The target was a bacterial DUF4143 domain-containing protein, of which the sequence used may represent only one domain. The site combined a helix, several strands and their neighbouring loops, and was largely hydrophobic with scattered charges.

Target sequence: MIGKSWEAMVVETLLRGFHSLGVALEYYHYRTSGGAEVDLVLEGKFGLVPIEIKYGQQVSLKDLRGIRDFIKERDCRLGFVISNDEHVRRYDEKLIGIPCGCL

The starting binder, a 66-residue miniprotein with three helices: PDEEEEFREEFRFENENENEDEYEEILRLLFIIEVASRRIRAGEGRAAARREFMRAFFSLLIALLL

Backbone model:
């Protein structure tokens, strides 16, 4: 379950960071009856930021269908894929990969 | 040519919002994240680079949420 431990660590790091900055946010895991899933959705006053969390350096485009659909359906400004990639990458027009080996 | 300007062009997306200053700040923060990530991998001032990465990424998230 390396991927689940990695996911939990990333989520905890983000939530601790917001807490230390005094920023109150709502957050949730998104899942539809059809199986679409987004690992973490951050909710603030100005919108939603969906985040997909993947263990490893390579991210399959099939794994991103749920977050891509979420971005379009909710008209999100940007969404992120946090992975052990080496560089900032663009996976789709509004979907940006963030290298989180630094977390 | 300025590496930051080249990065901004590569990651430029269509901005349908009226707040151009915020949009340009988002691009700047993404570049800071990229540079910090490179420094961490190169082993150059890893602790400082990690702090810069975290500050930039949280600033980016705050800009989108608040």
């Amino acid at each position: 379950m390396i991927g689940k431990s990695w996911e939990a660590m990333v989520v905890e790091t983000l939530l601790r960071g917001f807490h230390s900055l005094g920023v109150a946010l709502e957050y949730y895991h998104y899942r539809t009856s059809g199986g679409a899933e987004v690992d973490l959705v951050l909710e603030g006053k100005f919108g939603l930021v969906p985040i997909e969390i993947k263990y490893g350096q390579q991210v399959s485009l099939k794994d991103l269908r749920g977050i891509r659909d979420f971005i379009k359906e909710r008209d999100c400004r940007l969404g992120f894929v946090i992975s052990n990639d080496e560089h900032v990458r663009r996976y789709d027009e509004k979907l940006i990969g963030i290298p989180c080996g630094c977390l | 040519p300025d590496e930051e300007e080249e990065f901004r062009e590569e990651f430029r997306f269509e901005n349908e919002n009226e707040n151009e200053d915020e949009y340009e700040e988002i691009l700047r923060l993404l570049f800071i994240i990229e540079v910090a990530s490179r420094r961490i991998r190169a082993g150059e001032g890893r602790a400082a680079a990690r702090r810069e990465f975290m500050r930039a990424f949280f600033s980016l998230l705050i800009a989108l949420l608040l």

All structures and effects described here came from computer prediction, and none was confirmed by experiment. A script chose the edits, and each design was built on and compared with the best so far, the working design. Edited residues always belong to the binder, and their contact partners to the target.

## Design 1

The first design had alanine in place of Phe11, tryptophan in place of Phe13, asparagine in place of Phe53 and leucine in place of Phe57. These rings had touched, respectively, the target's Val88–Arg90 and Ile96; Leu78; Ile98, Pro99, Cys102 and Leu103; and Leu14, Ile82 and Ile98. Predicted binding was far weaker. No reliable complex emerged, perhaps because so much hydrophobic contact was disturbed at once.

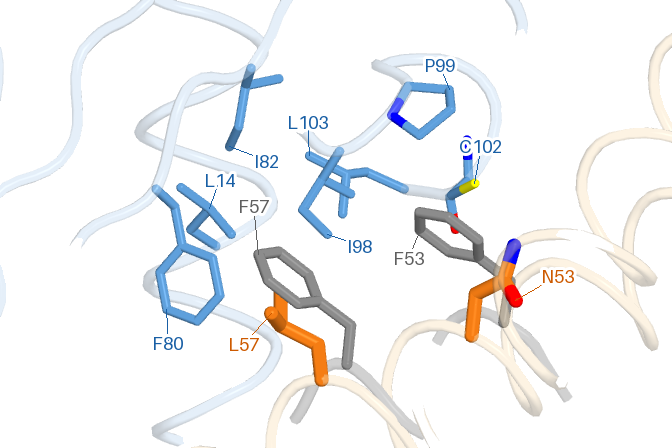
Asparagine in place of Phe53 and leucine in place of Phe57 near Leu14, Ile98 and Pro99, with old side chains gray, new ones orange and target residues blue. Dashes in these pictures mark polar contacts in a single prediction; the description keeps to bonds found in a majority of the models.

## Design 2

Lysine in place of Glu14, which lay near the target's like-charged Glu93, accompanied alanine in place of Arg55, which had no regular partner. Computed binding was essentially unchanged, and the starting design was kept. Lys14 only grazed Glu93, suggesting that this charge pairing mattered little.

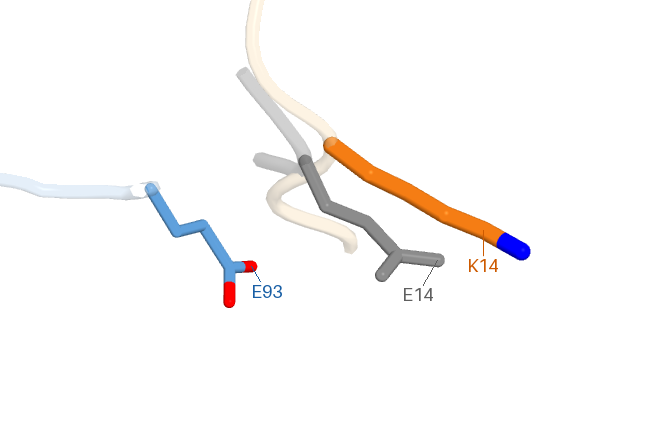
Lysine in place of Glu14, with the target's Glu93.

## Design 3

Helix 2 received tyrosine in place of Glu34, glycine in place of Ser37 and lysine in place of Arg41, and the tail alanine in place of the loosely engaged Leu66. Glu34 had hydrogen-bonded to His87 and the Val88 backbone, Ser37 to the Glu86 backbone, and Arg41 had rested against Glu86. This was a much poorer predicted binder. Its placement was uncertain, plausibly because those hydrogen bonds were removed and glycine loosened the helix.

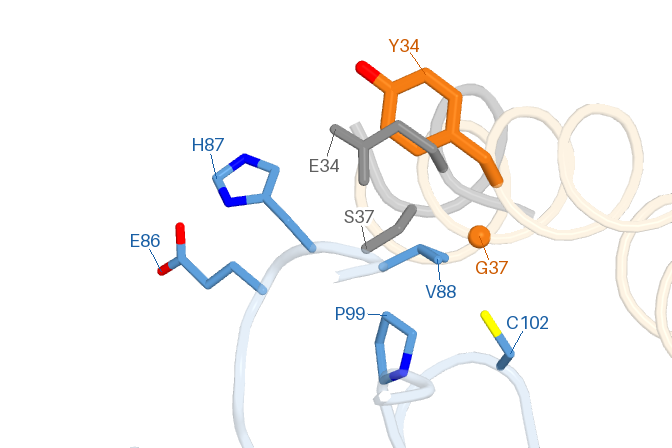
Tyrosine in place of Glu34 and glycine in place of Ser37, beside Glu86, His87 and Val88.

## Design 4

This design combined arginine in place of the noncontacting Glu6, isoleucine in place of Phe11, lysine in place of Glu14 (near Glu93) and leucine in place of Phe58. Phe11 had touched Val88–Arg90 and Ile96, and Phe58 the target's Leu14, Gly17, Phe18 and Leu21. Predicted binding was stronger, and this became the working design.

Ile11 gave up Ile96 and Leu58 gave up Leu14, but the binder's Phe57, Leu61 and Ile62 newly reached Phe80, Leu42 and Phe18, respectively. Smaller side chains may have let helix 3 settle closer, although no single edit could be credited.

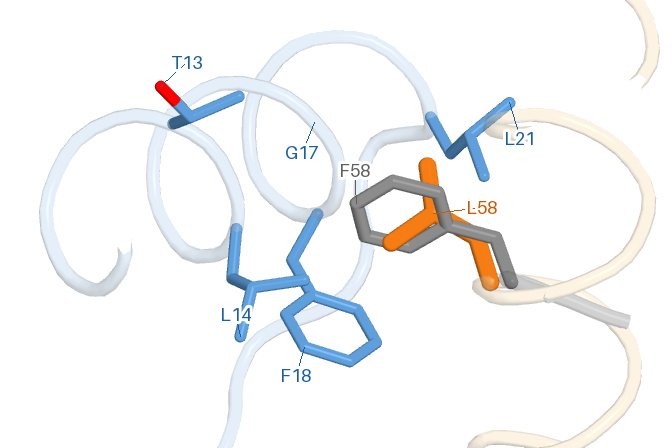
Leucine in place of Phe58, facing Gly17, Phe18 and Leu21.

## Design 5

Next came asparagine in place of Pro1, phenylalanine in place of Ile11, lysine in place of Glu34 and leucine in place of Phe57. Pro1 had no partner, Ile11 lay along Val88–Arg90, Glu34 bonded to His87 and Val88, and Phe57 touched Leu14, Phe80, Ile82 and Ile98. Computed binding went down sharply, with no dependable arrangement of the chains. Lysine cannot accept hydrogen bonds as glutamate does, making position 34 one suspect.

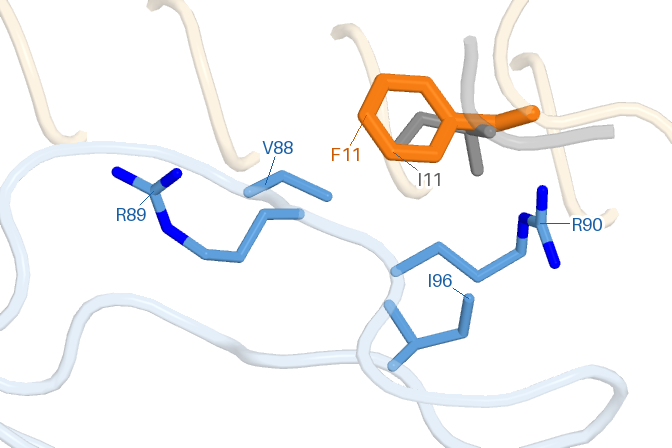
Phenylalanine in place of Ile11, overlaid on the earlier pose beside Val88, Arg89 and Arg90.

## Design 6

The edits were tryptophan in place of Phe57, methionine in place of Leu60, phenylalanine in place of Leu64 and alanine in place of the peripheral Leu66. The first three positions all touched Phe80, with Leu64 also against Val49, Arg77 and Leu78. The result was expected to be a far weaker binder. Trp57 lost Phe80, and the binder's Leu61 lost Leu42, so the added bulk may have disturbed the seating of helix 3.

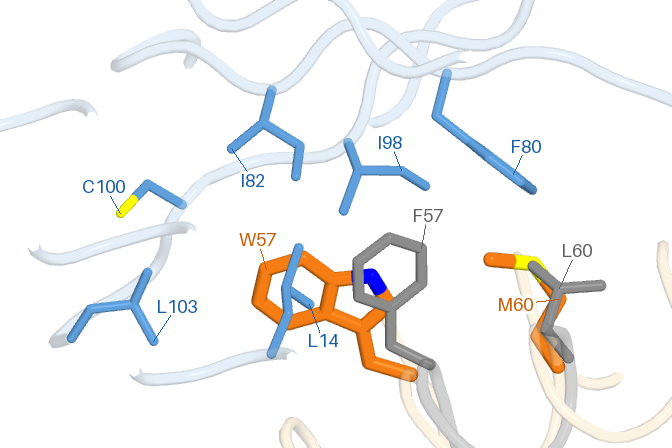
Tryptophan in place of Phe57 and methionine in place of Leu60, near Leu14, Phe80 and Ile98.

## Design 7

Leucine in place of Glu22, which formed a salt bridge with Arg77, was paired with alanine in place of the noncontacting Arg55. Predicted binding stayed about level, and neither edit was retained. Leu22 merely brushed Arg77, while the binder's Lys14 gained a salt bridge to Glu93. The original bridge was apparently dispensable or compensated.

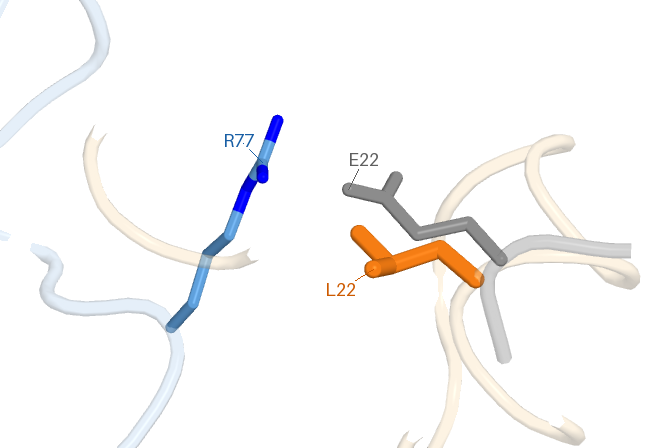
Leucine in place of Glu22, with the target's Arg77.

## Design 8

This design carried glutamine in place of Arg50, serine in place of Leu60, isoleucine in place of Leu64 and proline in place of the lightly engaged Leu66. Arg50 had touched Cys102, Leu60 had covered Phe80, and Leu64 had met Val49, Arg77, Leu78 and Phe80. Predicted binding was much weaker. Gln50 hydrogen-bonded to the Cys102 backbone, but Ser60 scarcely reached Phe80, and Ile64 lost both Val49 and Phe80, probably leaving these hydrophobic strands poorly covered.

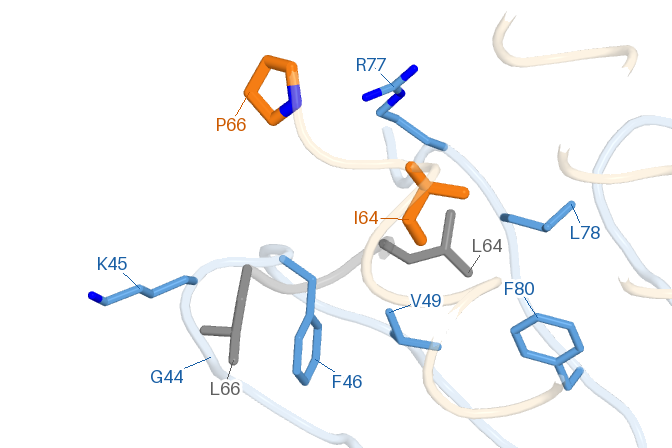
Isoleucine in place of Leu64 and proline in place of Leu66, near Val49, Arg77, Leu78 and Phe80.

## Design 9

Proline in place of Arg12 and arginine in place of Glu34 altered residues hydrogen-bonded to Arg90 and to His87 and Val88, respectively. With them came isoleucine in place of Leu61 and lysine in place of Ile62, both originally against Phe18. Computed binding fell steeply. The binder shifted, those hydrogen bonds disappeared, and neither Ile61 nor Lys62 touched Phe18. Polar and hydrophobic anchors seem to have failed together.

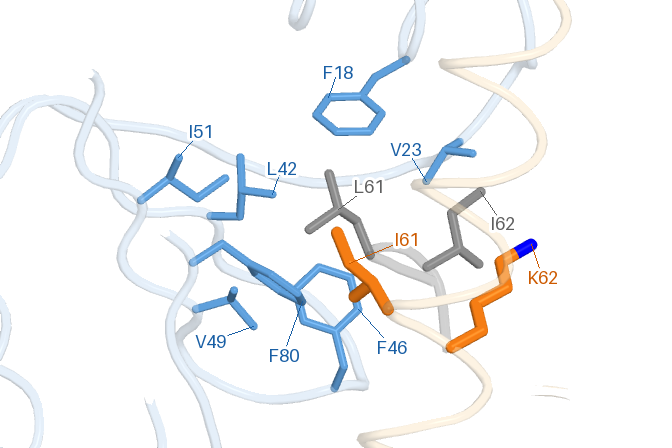
Isoleucine in place of Leu61 and lysine in place of Ile62, near Phe18, Phe46 and Phe80.

## Design 10

Leucine in place of Glu22, the partner of Arg77, returned alongside tyrosine in place of Phe53, which lay against Ile98, Pro99, Cys102 and Leu103. This was a better predicted binder and became the working design. Tyr53 kept a ring against Ile98 and Pro99 while hydrogen-bonding to the backbone of Pro99 and Gly101. Since Leu22 had made little difference in design 7, the tyrosine was the likelier cause, its hydroxyl suiting this loop's exposed backbone.

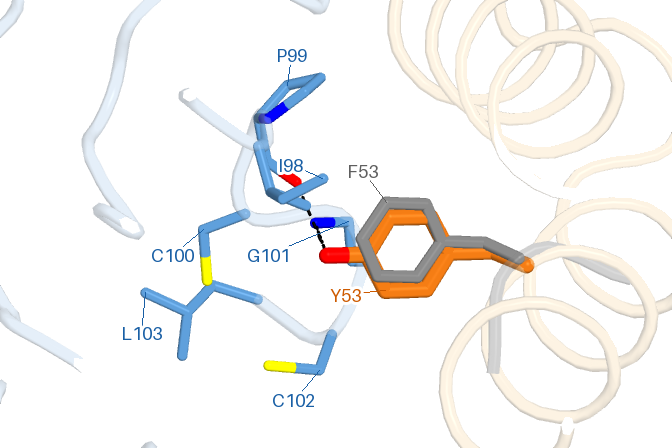
Tyrosine in place of Phe53, beside Ile98, Pro99 and Gly101.

## Design 11

Here the edits were arginine in place of Glu10, proline in place of Glu20, leucine in place of Phe57 and glutamine in place of Leu66. Glu10 had skimmed Arg90, Glu20 had no partner, Phe57 touched Leu14, Ile82 and Ile98, and Leu66 touched Leu25. Computed binding went up, and all four edits were carried forward.

Arg10 hydrogen-bonded to the Val88 backbone. Leu57 retained only Leu14, but the binder's Leu30 now reached Ile98, perhaps compensating. Leu57 was evidently tolerable here, so the losses in designs 1 and 5 probably depended on other edits.

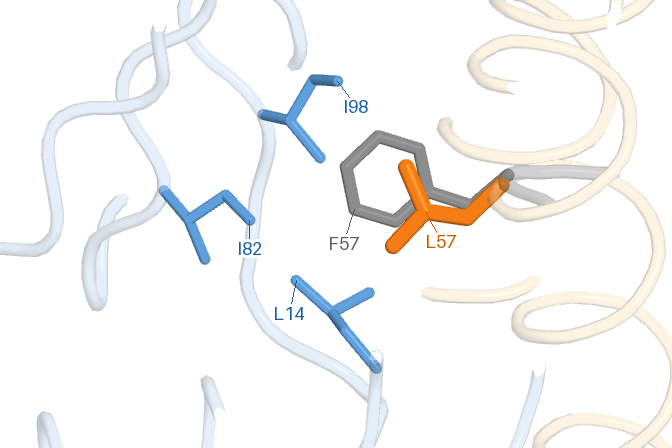
Leucine in place of Phe57, with Leu14, Ile82 and Ile98.

## Design 12

This design used tryptophan in place of Phe7, arginine in place of Glu34, glutamate in place of Arg41 and tyrosine in place of Leu64. Phe7 had touched Val88, Glu34 had bonded to His87 and Val88, Arg41 had paired with Glu86, and Leu64 had filled the Val49–Phe80 patch. It was expected to be a much weaker binder. No trustworthy complex formed; repulsion between Glu41 and the target's Glu86 may have compounded the loss of Glu34.

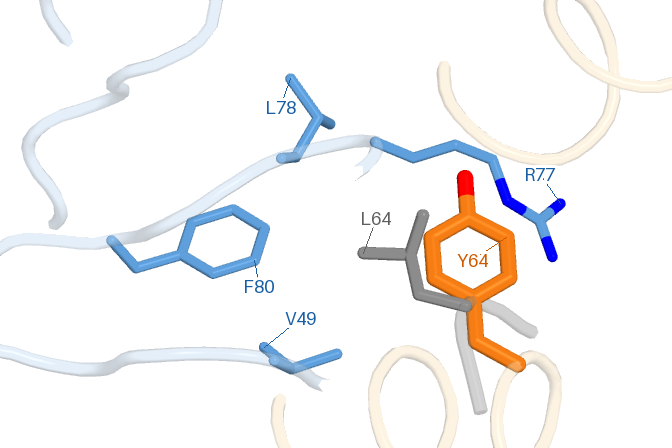
Tyrosine in place of Leu64, overlaid on the earlier pose near Val49, Leu78 and Phe80.

## Design 13

Helix 2 took serine in place of Leu22, isoleucine in place of Tyr23, isoleucine in place of Leu30 and leucine in place of Ile33. Leu22 had touched Arg77, Leu30 had covered Ile96 and Ile98, and the others made only glancing contacts. Predicted binding was far weaker. Ser22 hydrogen-bonded to Arg77 and Leu33 reached Ile98, but Ile30 moved to Val88, and the binder's Phe13 also lost Ile96. Uncovering Ile96 may have contributed, though the contacts hardly explained so large a loss.

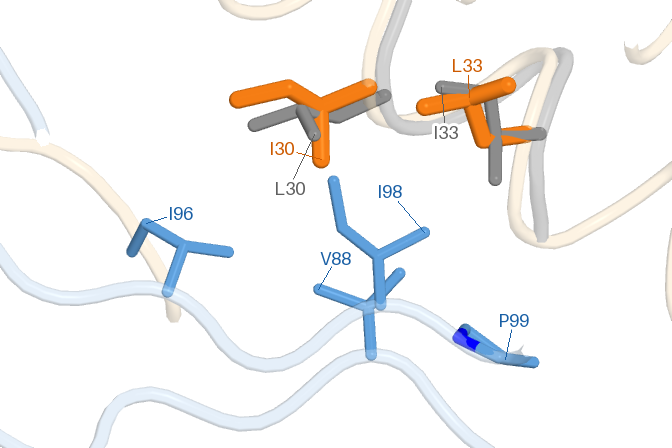
Isoleucine in place of Leu30 and leucine in place of Ile33, near Val88, Ile96 and Ile98.

## Design 14

Valine in place of Ile11 and histidine in place of Asn19 accompanied alanine in place of Glu34 and histidine in place of Leu60. The old residues had met, in order, Val88–Arg90, Arg77 (faintly), His87 and Val88, and Phe80. A much poorer predicted binder resulted, without a well-defined position on the target. Losing Glu34's hydrogen bonds and putting a polar ring beside Phe80 were both plausible causes.

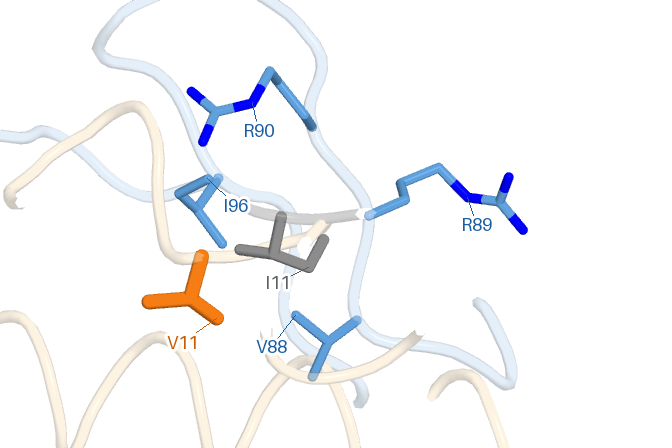
Valine in place of Ile11, overlaid on the earlier pose beside Val88, Arg89 and Arg90.

## Design 15

Two starting residues returned: phenylalanine in place of Ile11, along Val88–Arg90, and phenylalanine in place of Tyr53, which had bonded to Pro99 and Gly101. Computed binding barely moved, and the working design stood. Phe53 lost the hydrogen bonds but regained Leu103, while Phe11 added contact with Arg90. Either the changes offset each other or the hydroxyl mattered less than design 10 suggested.

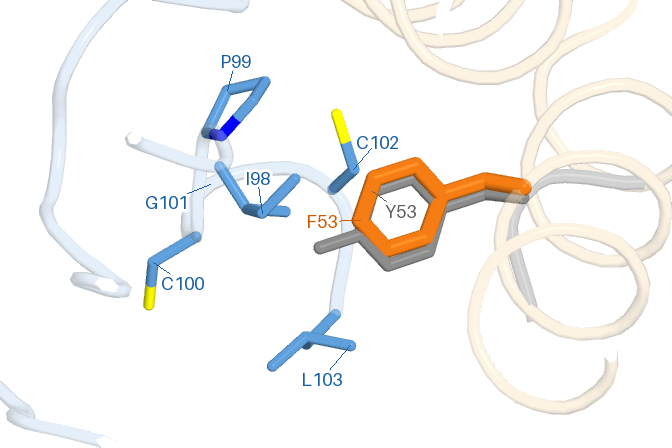
Phenylalanine in place of Tyr53, beside Ile98, Pro99, Cys102 and Leu103.

## Design 16

Tryptophan in place of Ile11, along Val88–Arg90, was combined with phenylalanine in place of Leu61, which sat among Phe18, Leu42, Ile51 and Phe80. Predicted binding was much weaker. Trp11 reached Ile96, and Phe61 exchanged Ile51 for Phe46 and Val49, but the binder's Arg10 and Arg41 lost their polar links to Val88 and Glu86. The larger rings may have strained the fit despite touching more residues.

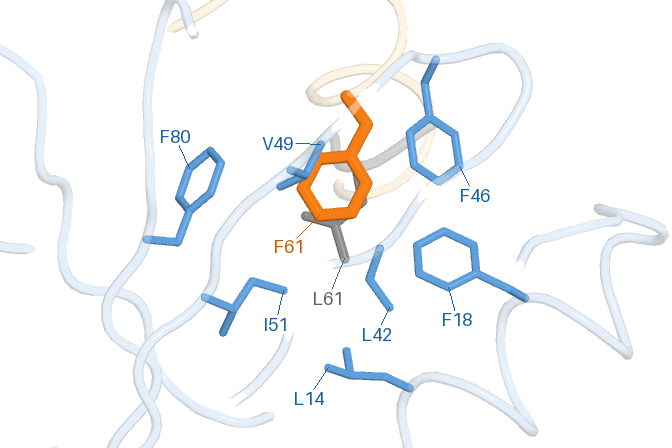
Phenylalanine in place of Leu61, among Phe18, Leu42, Ile51 and Phe80.

## Design 17

Aspartate in place of Ile11 and asparagine in place of Tyr53 altered the residues facing Val88–Arg90 and Ile98–Cys102. Computed binding dropped greatly, and the chains found no convincing fit. Both positions probably needed a sizeable nonpolar surface, which short polar side chains could not supply.

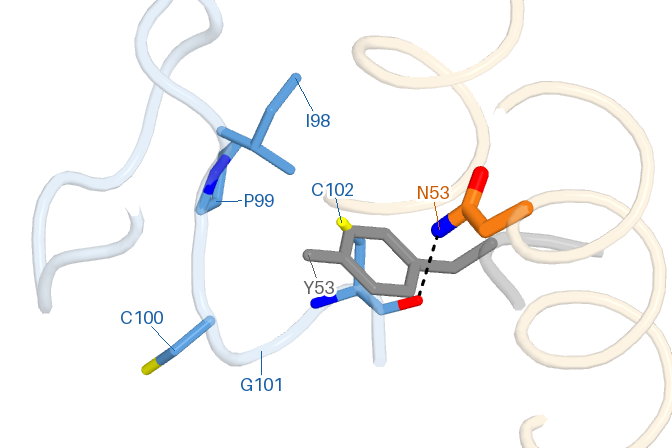
Asparagine in place of Tyr53, with Ile98, Pro99 and Gly101.

## What the predictions favor

The best overall was design 11, which accumulated the edits of designs 4, 10 and 11. It had a confidently modelled interface and was a far better predicted binder than the start.

Final sequence: PDEEERFRERIRFKNENENPDLYEEILRLLFIIEVASRRIRAGEGRAAARREYMRALLSLLIALLQ

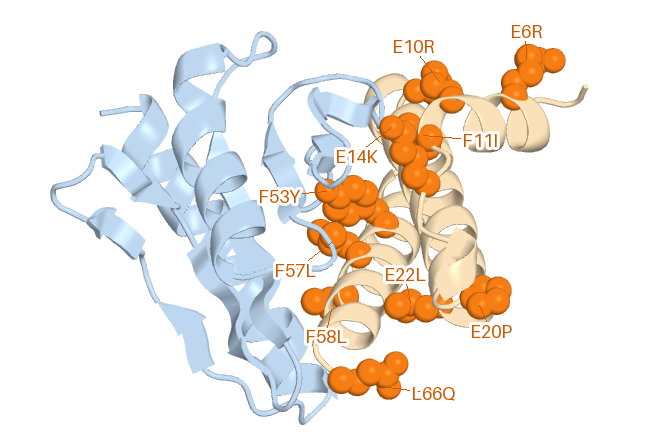
The final complex, with the target pale blue, the binder pale orange and side chains differing from the start as orange spheres.

The predictions favored leucine-sized side chains at binder positions 57, 58, 60, 61 and 64, covering the target's Leu14, Phe18, Leu42, Val49 and Phe80. They also favored tyrosine or phenylalanine at 53 against Ile98 and Pro99, isoleucine or phenylalanine at 11 along Val88–Arg90, and leucine at 30 over Ile96 and Ile98. Glu34 supplied hydrogen bonds to His87 and Val88, and every design replacing it was a far poorer predicted binder, though it was never edited alone. Charges at 14, 22 and 55 seemed to matter little.

Within the limits of these grouped edits, the predictions argued against tryptophan at 11 or 57, rings at 61 or 64, polar residues at 60, and short polar side chains at 11 or 53.